The target is a bacterial coiled coil domain-containing protein.

Target sequence: MSVKEAFVRQTEEQIEEWQAQLDEFNRKLEEAEAQSKAEIENSIAQMEKTLEQALAMQEQVQKASENAWNDMSSATEKAYEQLKKGWEKALSRYE

Starting antibody Fv, numbered sequentially along each chain: VH: QVQLQESGPGLVKPSETLSLTCTVSGGRILSHILSWIRQPPGKGLEWIGYIRLREYTKYNPSLKSRVTISVDTSKKQFSLKLSSVTAADTAVYYCARLRISSGHLAADIWGQGTMVTVSS VL: QSALTQPASVSGSPGQSITISCTGTSSDFGDDVYVSWYQQHPGKAPKFMIYDDSKRASGVSNRFSGSKSGNTASLTISGLQAEDEADYYCSSSEGLREVAFGGGTKLTVL

The predicted pose of the binder on its target:
Amino acid sequence: MSVKEAFVRQTEEQIEEWQAQLDEFNRKLEEAEAQSKAEIENSIAQMEKTLEQALAMQEQVQKASENAWNDMSSATEKAYEQLKKGWEKALSRYE
Amino acid sequence: QVQLQESGPGLVKPSETLSLTCTVSGGRILSHILSWIRQPPGKGLEWIGYIRLREYTKYNPSLKSRVTISVDTSKKQFSLKLSSVTAADTAVYYCARLRISSGHLAADIWGQGTMVTVSS
Amino acid sequence: QSALTQPASVSGSPGQSITISCTGTSSDFGDDVYVSWYQQHPGKAPKFMIYDDSKRASGVSNRFSGSKSGNTASLTISGLQAEDEADYYCSSSEGLREVAFGGGTKLTVL
């Protein structure tokens, strides 16, 4: 398995976990009191944005040749770490 | 709470495109996994596909070449287009929300369904 | 892995318990697949009853219980009532990729 393929698999696992957490937040919103809904909605909106960005990044990496990956990998890994930080911020905003 | 309602024409001519819309009320639309499921008269349920996050779709492989599912966030709607229909596409069409539990999908909210007949 | 087999019909008398089976055909069915169950009365949309093999959906009577052993998931209805007469579908998915339904079982209450 190439370094590119390993990165794609690792990030795919994280994205699936994020999707499951977003689904849990939808249920929290459905059960929430009126004054709590705004914070949960803000977290969901950030989660939606982060997931869309992560999936778009994965698609771009999947399409790249191995040579292109060698050139883009450092920037791509940095972008992914920013997505993880955004996700963690969305989680902590509720808490 | 989240509610789903199908709408669209009940009669479609063979070879044309079946087009249905599902209105989502009581919540956000992009964060949900939203699905179309159909049931021919007297037969079982068949999953057509789902959409999430504006444009991320999965389709039943047997229908994939003819199916498009899309979302319109401003109208809180998602849609089904099924091209090149035949009598075999006559069915009740349901929209549904899929929830994730233990890494698997289940349809926890259903619309009432709308009958589509493919006939001349 | 996407095929789920159910008996075409089952029957029981009021007050009895009945069981509806759902058998997977893939090698992975037993340990890595979770099953949900739906009830459908004639002319109505399916109703979400059981998920994660055995968890009841909100508002579902405890007369309905689910289990899974080996390649077979089971829906058990105890204290059978006339209103339980309906079609019952099992369903599973392959991760978040594909969803499959069983062929359905018609329950008749005699």
């Amino acid at each position: 398995m190439s370094v590119k393929e390993a990165f794609v698999r690792q990030t795919e696992e994280q994205i699936e976990e994020w999707q499951a957490q977003l689904d849990e937040f939808n249920r929290k919103l459905e059960e929430a009191e009126a004054q709590s809904k705004a914070e949960i909605e803000n977290s969901i909106a950030q989660m939606e944005k982060t997931l869309e960005q992560a999936l778009a990044m994965q698609e771009q990496v999947q399409k790249a040749s191995e040579n292109a990956w060698n050139d883009m990998s450092s920037a791509t890994e940095k972008a992914y770490e920013q997505l993880k930080k955004g996700w963690e911020k969305a989680l902590s905003r509720y808490e | 709470q989240v509610q789903l309602q199908e709408s669209g024409p009940g009669l479609v001519k063979p070879s044309e495109t079946l087009s249905l819309t599902c209105t989502v009320s009581g919540g956000r639309i992009l964060s949900h996994i939203l699905s179309w499921i159909r049931q021919p008269p007297g037969k079982g349920l068949e999953w057509i596909g789902y959409i999430r996050l504006r444009e991320y779709t999965k389709y039943n492989p047997s229908l994939k070449s003819r199916v498009t599912i899309s979302v319109d966030t401003s109208k809180k709607q998602f849609s089904l287009k099924l091209s090149s229909v035949t009598a075999a596409d006559t069915a009740v069409y349901y929209c549904a929300r899929l929830r994730i539990s233990s890494g698997h999908l289940a349809a926890d909210i259903w619309g009432q369904g709308t009958m589509v007949t493919v006939s001349s | 892995q996407s095929a789920l087999t159910q008996p075409a019909s089952v029957s029981g008398s009021p007050g009895q318990s009945i069981t509806i089976s759902c058998t997977g055909t893939s090698s992975d069915f037993g340990d890595d697949v979770y099953v949900s169950w739906y009830q459908q009365h004639p002319g109505k949309a399916p109703k979400f009853m059981i998920y994660d093999d055995s968890k009841r959906a909100s508002g579902v009577s405890n007369r309905f219980s689910g289990s899974k052993s080996g390649n077979t998931a089971s829906l058990t209805i105890s204290g059978l009532q006339a209103e339980d007469e309906a079609d019952y579908y099992c369903s599973s998915s392959e991760g978040l990729r594909e969803v499959a339904f069983g062929g359905g079982t018609k329950l008749t209450v005699l």

All structures and effects on binding described here are computed predictions, not laboratory measurements.

## Step 1: heavy-chain R54L

Heavy-chain Arg54, in CDR-H2, forms a salt bridge with the target's Glu52. With R54L, the design ranks far lower, and the model cannot place the antibody reliably. Leucine has no charge to offer the glutamate, which may explain the loss. The starting design remains the baseline.

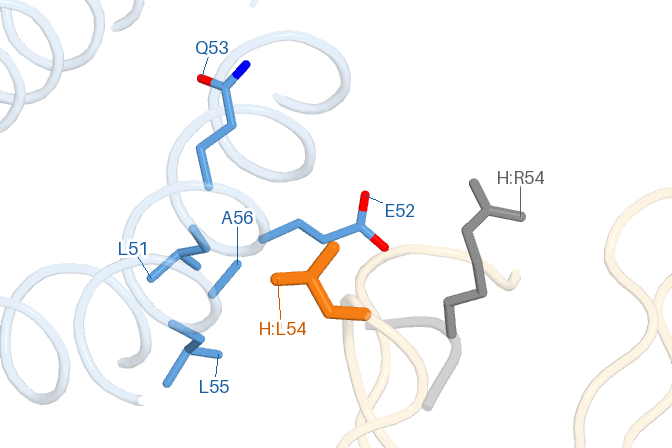
Heavy-chain R54L overlaid on the earlier pose near target Glu52 and Leu55, with the old side chain gray, the new one orange and target residues blue. Throughout, dashed lines are the polar contacts of just the one model drawn; some don't hold up in repeat predictions, and the text doesn't count them.

## Step 2: heavy-chain L30R and R52Y

Heavy-chain Leu30, in CDR-H1, rests against target Glu48, while Arg52, in CDR-H2, lies against target Gln19 and hydrogen-bonds to it. The predicted effect is positive, and both mutations enter the baseline.

The pose shifts, and heavy-chain Lys58 gains a salt bridge to target Glu59. Arg30 pairs with target Glu48 and Glu52. Tyr52 keeps the Gln19 contacts and also reaches target Leu55, plausibly because it combines a polar tip with a hydrophobic ring. This step cannot separate the two mutations' contributions.

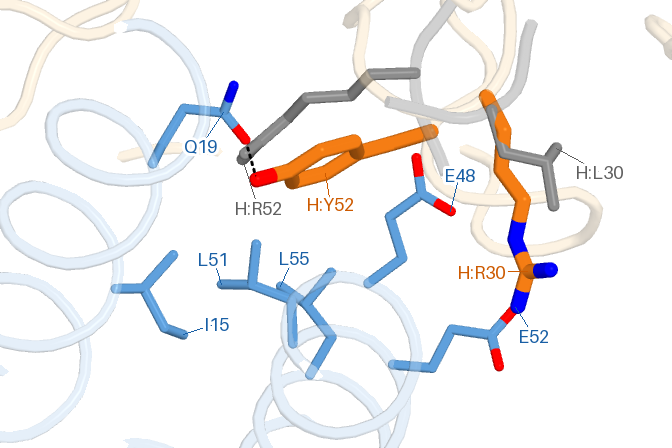
Heavy-chain L30R and R52Y with target Gln19, Glu48, Glu52 and Leu55.

## Step 3: heavy-chain S31L and G103V

Heavy-chain Ser31, in CDR-H1, touches target Leu22 and hydrogen-bonds to Asn26, Glu48 and, through its backbone, Gln19. The backbone of Gly103, in CDR-H3, bonds to target Glu16. Predicted binding is sharply reduced, so the pair is dropped. No dependable pose emerges. Leucine lacks serine's hydroxyl and valine restricts the backbone, so either could be responsible.

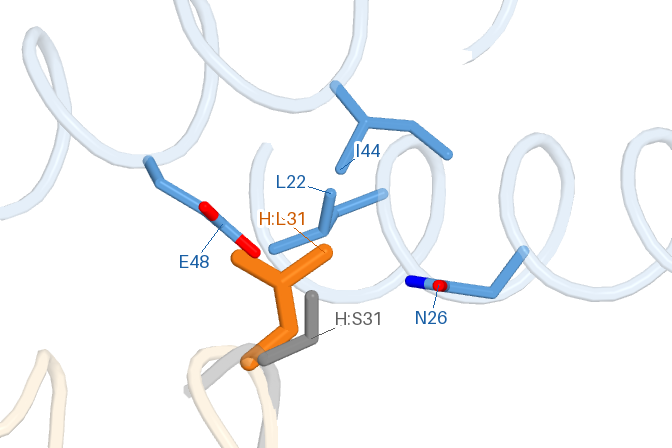
Heavy-chain S31L overlaid on the earlier pose near target Leu22, Asn26 and Glu48.

## Step 4: light-chain D53V and E98R

Neither light-chain Asp53 (CDR-L2) nor Glu98 (CDR-L3) contacts the target consistently. The variant ranks higher and becomes the baseline.

The new residues make no lasting contact either. Heavy-chain Arg28 gains target Leu29, while light-chain Asp32 and Arg97 lose salt bridges to target Arg9 and Glu12. These contacts do not explain the gain, though removing negative charge might suit this acidic target.

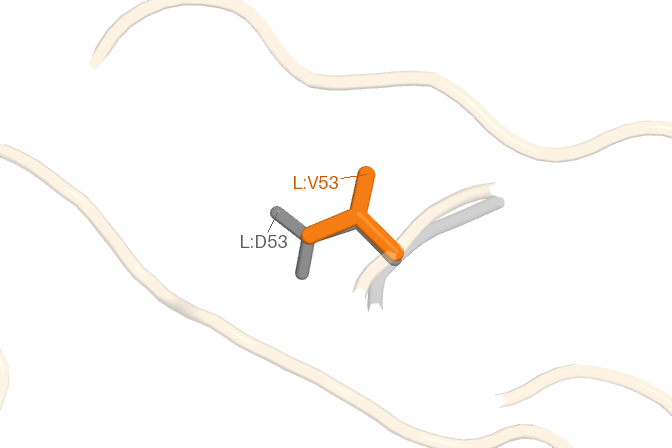
Light-chain D53V, with no target residue close enough to draw.

## Step 5: heavy-chain S31K and Y56H

Heavy-chain Ser31 bonds to target Gln19, Asn26 and Glu48, and Tyr56, in CDR-H2, sits against target Leu55. Together the mutations have a strongly negative predicted effect and are discarded.

His56 still meets Leu55, but Lys31 only leans on Asn26, and heavy-chain Tyr52 loses its bond to Gln19. Lysine is probably too long to reproduce serine's bonds, although His56 may contribute to the loss.

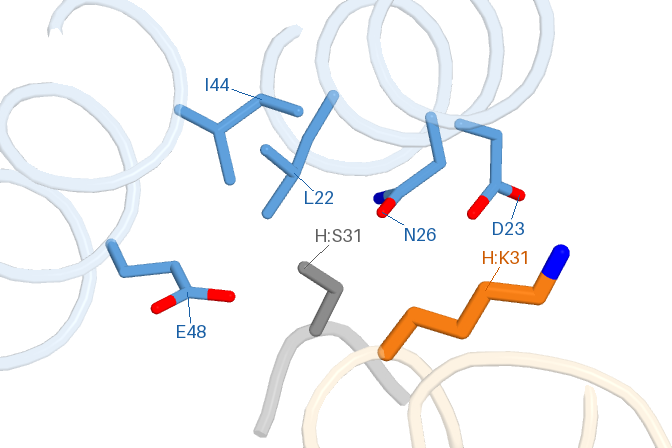
Heavy-chain S31K with target Leu22, Asn26 and Glu48.

## Step 6: heavy-chain R30L

Heavy-chain Arg30 forms salt bridges with target Glu48 and Glu52. Restoring the original leucine improves predicted binding, and the mutation is kept.

Leu30 only grazes Glu48, while the backbone of heavy-chain Arg54 gains a hydrogen bond to Glu52. Releasing that glutamate may let it settle against CDR-H2. The result also suggests that Tyr52 supplied the benefit in step 2.

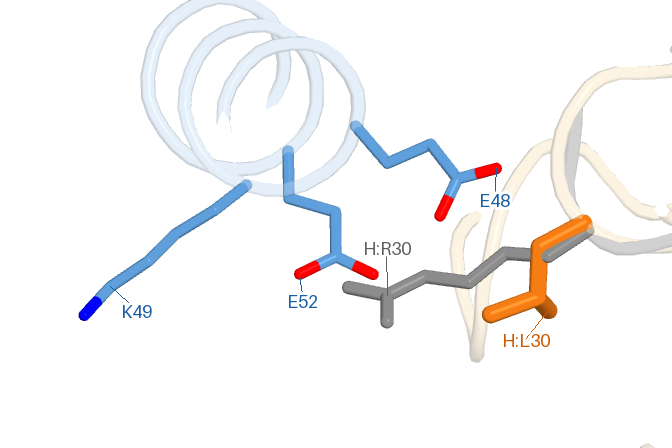
Heavy-chain R30L with target Glu48, Lys49 and Glu52.

## Step 7: light-chain L96M

Light-chain Leu96, in CDR-L3, brushes target Ile15 and Leu55. Predicted binding is essentially unchanged, and the baseline stands. Met96 retains only the faint Ile15 contact, so this peripheral site seems to accept either hydrophobic side chain.

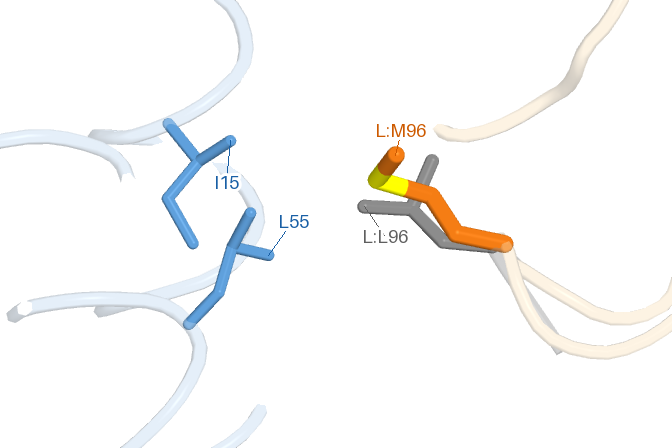
Light-chain L96M with target Ile15 and Leu55.

## Step 8: heavy-chain L30H

Heavy-chain Leu30 makes marginal contact with target Glu48. Histidine here ranks lower, so leucine stays. His30 touches Glu48 just as lightly, but the bond from the heavy-chain Arg54 backbone to target Glu52 disappears. It was also absent with Arg30, which hints that position 30 acts through the neighboring loop.

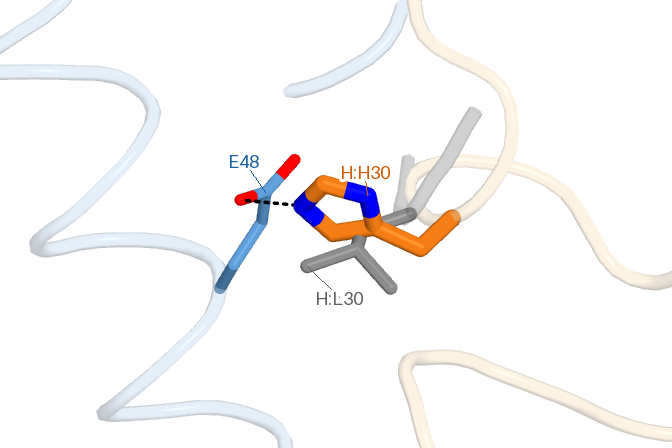
Heavy-chain L30H beside target Glu48.

## Step 9: heavy-chain I100V and S102R

In heavy-chain CDR-H3, Ile100 lies against target Glu16 and Gln19, and the Ser102 backbone hydrogen-bonds to Glu16. The pair ranks much lower and is not carried forward.

The shorter Val100 no longer reaches Gln19. Arg102 loses the backbone bond and forms no salt bridge with Glu16, despite its charge. Either change could loosen the loop's fit against the helix.

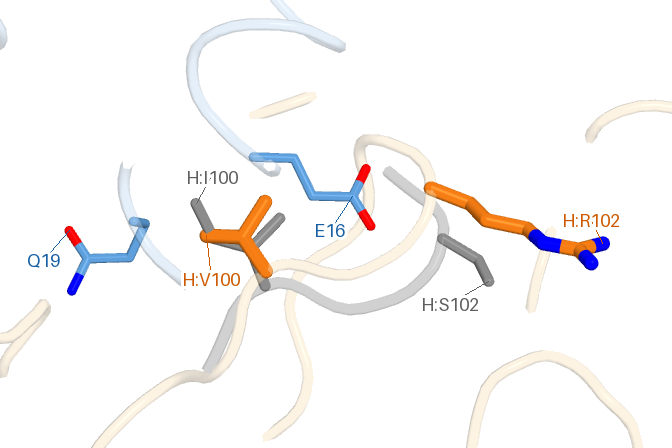
Heavy-chain I100V and S102R with target Glu16 and Gln19.

## Step 10: heavy-chain S31I and Y52M

Heavy-chain Ser31 and Tyr52 both bond to target Gln19. The serine also engages target Leu22, Asn26 and Glu48, and the tyrosine covers Leu55. The predicted effect is strongly negative, leaving the baseline as it was. The model finds no convincing placement, perhaps because the mutations strip two hydroxyls from a polar network.

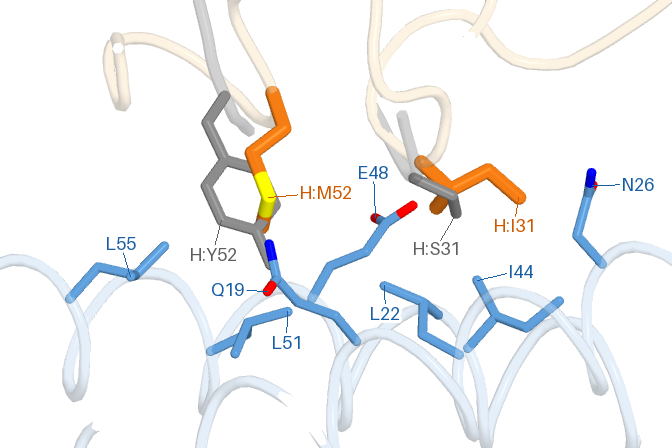
Heavy-chain S31I and Y52M with target Gln19, Asn26, Glu48 and Leu55.

## Step 11: heavy-chain R54Y

Heavy-chain Arg54 now bonds to target Glu52 through its backbone. With tyrosine, predicted binding is reduced, and arginine is retained.

Tyr54 rests on Glu52. Heavy-chain Glu55 gains a backbone bond to that residue but brings a like charge close to it, and heavy-chain Tyr56 loses its hydrogen bond to target Glu59. As in step 1, positive charge appears useful at position 54.

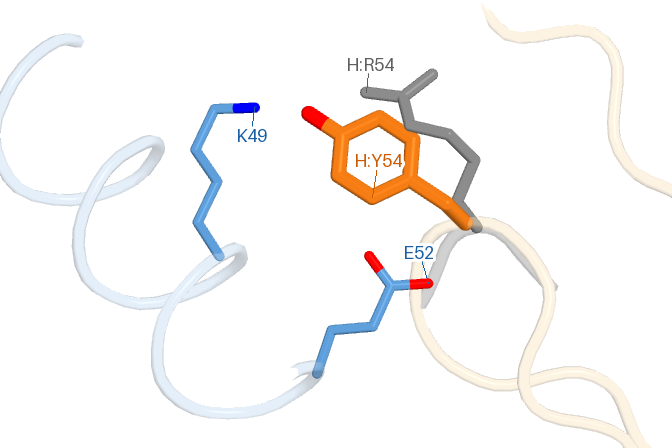
Heavy-chain R54Y with target Lys49 and Glu52.

## Step 12: heavy-chain L53K and Y56F

Heavy-chain Leu53 nestles against target Glu48, Leu51 and Glu52, while Tyr56 touches target Leu55 and hydrogen-bonds to Glu59. The variant ranks about level with the baseline and is not adopted.

Lys53 gives up Leu51 but forms a salt bridge with Glu52. Phe56 trades Glu59 for target Ala56 and keeps Leu55. Heavy-chain Ser31 and Tyr52 shift their bonding from target Gln19 toward Glu48. Gains and losses may simply cancel.

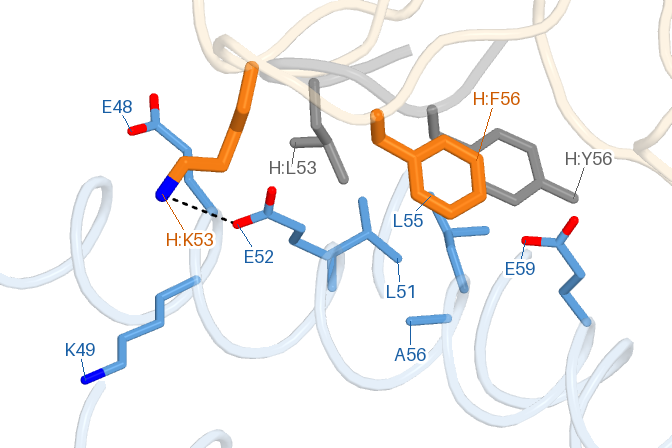
Heavy-chain L53K and Y56F with target Glu48, Leu51, Glu52, Leu55 and Glu59.

## Step 13: heavy-chain S31Y

Heavy-chain Ser31 sits among target Gln19, Leu22, Asn26 and Glu48. Tyrosine alone greatly reduces predicted binding and is rejected. The pose becomes uncertain even though a hydroxyl remains. This site probably has room only for a small residue, which also fits the variants carrying leucine, lysine and isoleucine.

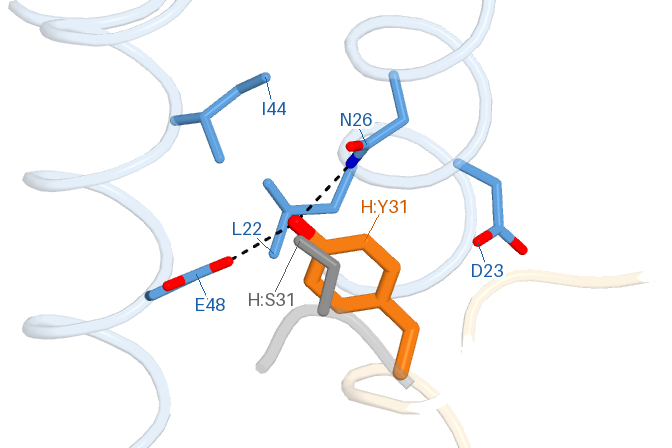
Heavy-chain S31Y with target Leu22, Asn26 and Glu48.

## Step 14: heavy-chain R28S and Y52Q

Heavy-chain Arg28, in CDR-H1, lies along target Leu29 and Ile44 and forms a salt bridge with Glu48. Tyr52 spans target Gln19 and Leu55. The design ranks far below the baseline, and neither mutation is kept.

Ser28 offers only a hydrogen bond to Glu48. Gln52 still bonds to Gln19 and touches Leu55, but heavy-chain Arg54 and Tyr56 lose their bonds to target Glu52 and Glu59. Losing arginine's reach and charge is a likely cause, though the missing ring may also matter.

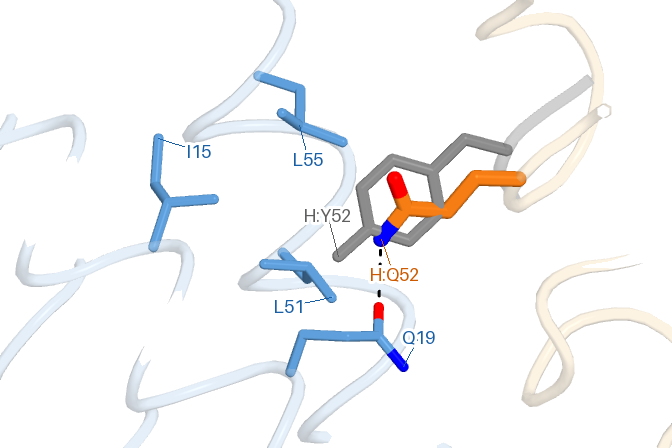
Heavy-chain Y52Q with target Gln19, Leu51 and Leu55.

## Step 15: heavy-chain S101I and G103L

Heavy-chain Ser101 skims target Glu16, to which the Gly103 backbone hydrogen-bonds. The predicted effect is neutral, so the baseline holds.

Ile101 remains marginal. Leu103 preserves the backbone bond and adds contact with target Arg9, Glu12 and Glu13, charged residues that probably reward a hydrophobic partner little. This tolerance of bulk points toward S31L as the trouble in step 3.

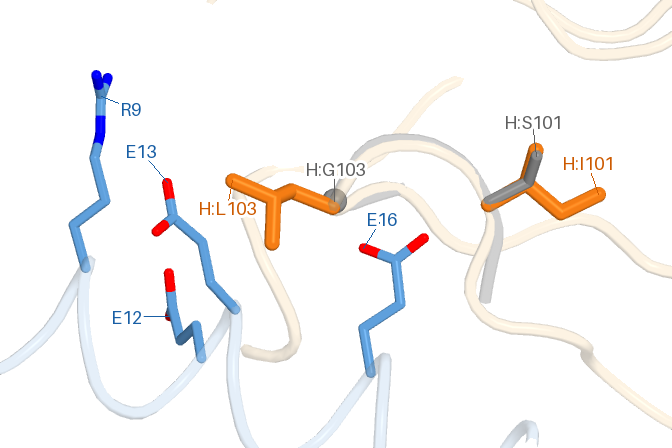
Heavy-chain S101I and G103L with target Arg9, Glu12, Glu13 and Glu16.

## Step 16: heavy-chain Y56R and light-chain L96V

Heavy-chain Tyr56 contacts target Leu55 and Glu59, and light-chain Leu96 lightly touches target Ile15 and Leu55. Predicted binding is heavily reduced, and both mutations are set aside.

Arg56 keeps Leu55 but does not pair with Glu59, Val96 falls out of regular contact, and heavy-chain Arg54 loses its bond to target Glu52. Position 56 seems the likelier cause because it made more contact, but it is not tested alone.

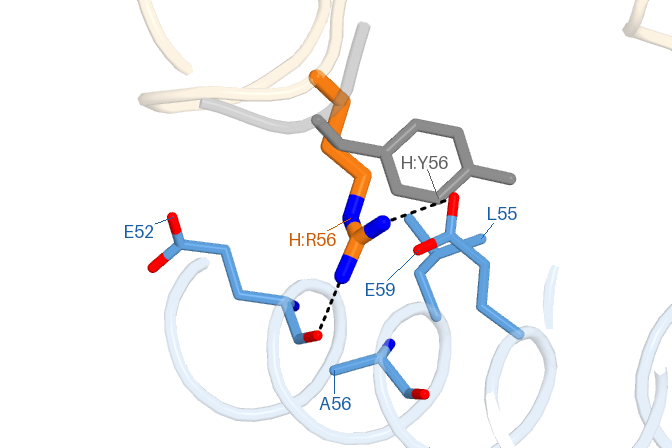
Heavy-chain Y56R with target Glu52, Leu55 and Glu59.

## Step 17: heavy-chain Y52T and Y56F

Heavy-chain Tyr52 and Tyr56 both lie against target Leu55, bonding to Gln19 and Glu59 respectively. The variant ranks much lower and is dropped.

Thr52 makes no persistent contact, Phe56 only grazes Glu59, and backbone bonds to target Glu16, Gln19 and Glu52 are lost. Since Phe56 was tolerated alongside Lys53 in step 12, threonine's short reach is the more probable cause.

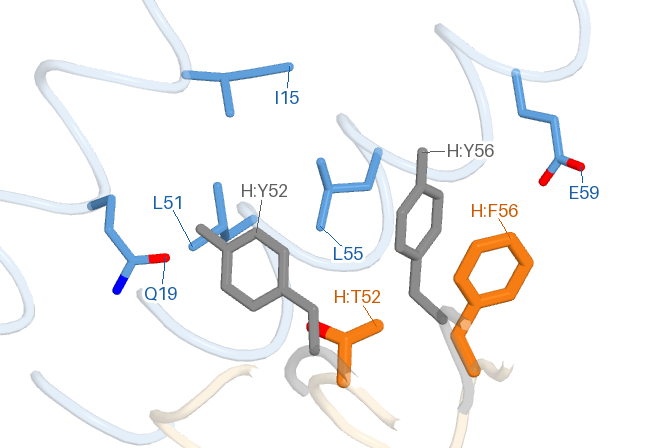
Heavy-chain Y52T and Y56F with target Gln19, Leu55 and Glu59.

## What the target wants

The best design is the baseline from step 6, carrying heavy-chain R52Y and light-chain D53V and E98R. It ranks far higher than the start and has a confidently predicted interface.

Final sequence: VH: QVQLQESGPGLVKPSETLSLTCTVSGGRILSHILSWIRQPPGKGLEWIGYIYLREYTKYNPSLKSRVTISVDTSKKQFSLKLSSVTAADTAVYYCARLRISSGHLAADIWGQGTMVTVSS VL: QSALTQPASVSGSPGQSITISCTGTSSDFGDDVYVSWYQQHPGKAPKFMIYDVSKRASGVSNRFSGSKSGNTASLTISGLQAEDEADYYCSSSEGLRRVAFGGGTKLTVL

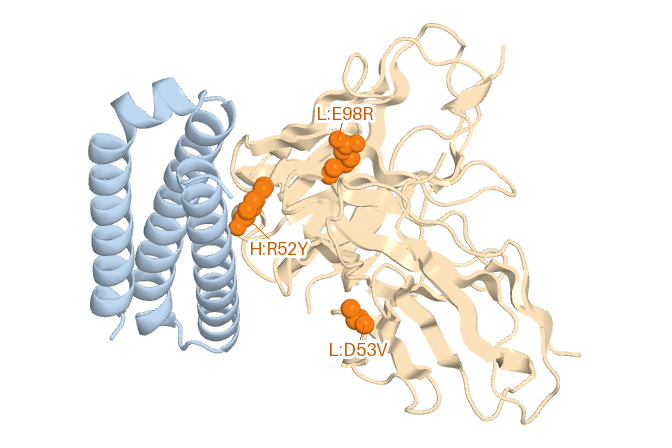
The final complex, with the target pale blue, the antibody pale orange and side chains that differ from the start as orange spheres.

The predictions favor an interface carried by the heavy chain. In CDR-H1, they favor a small, polar Ser31 among target Gln19, Leu22, Asn26 and Glu48, a long, positive Arg28 reaching Glu48, and leucine over arginine or histidine at position 30.

In CDR-H2, they favor Tyr52 and Tyr56 covering target Leu55 while bonding to Gln19 and Glu59. Leu53 meets target Leu51, and Arg54 and Lys58 supply positive charge near target Glu52 and Glu59. In CDR-H3, Ile100 and the backbone at 102 and 103 hold target Glu16. Evidence for positions 28, 52, 56, 100 and 102 comes from paired mutations.

The predictions disfavor bulk at heavy-chain position 31, uncharged replacements for Arg54, and variants that lose the ring at 52. Fewer acidic light-chain residues may help, but adding positive residues at the interface brings no reliable predicted gain, especially where they displace existing hydrogen bonds.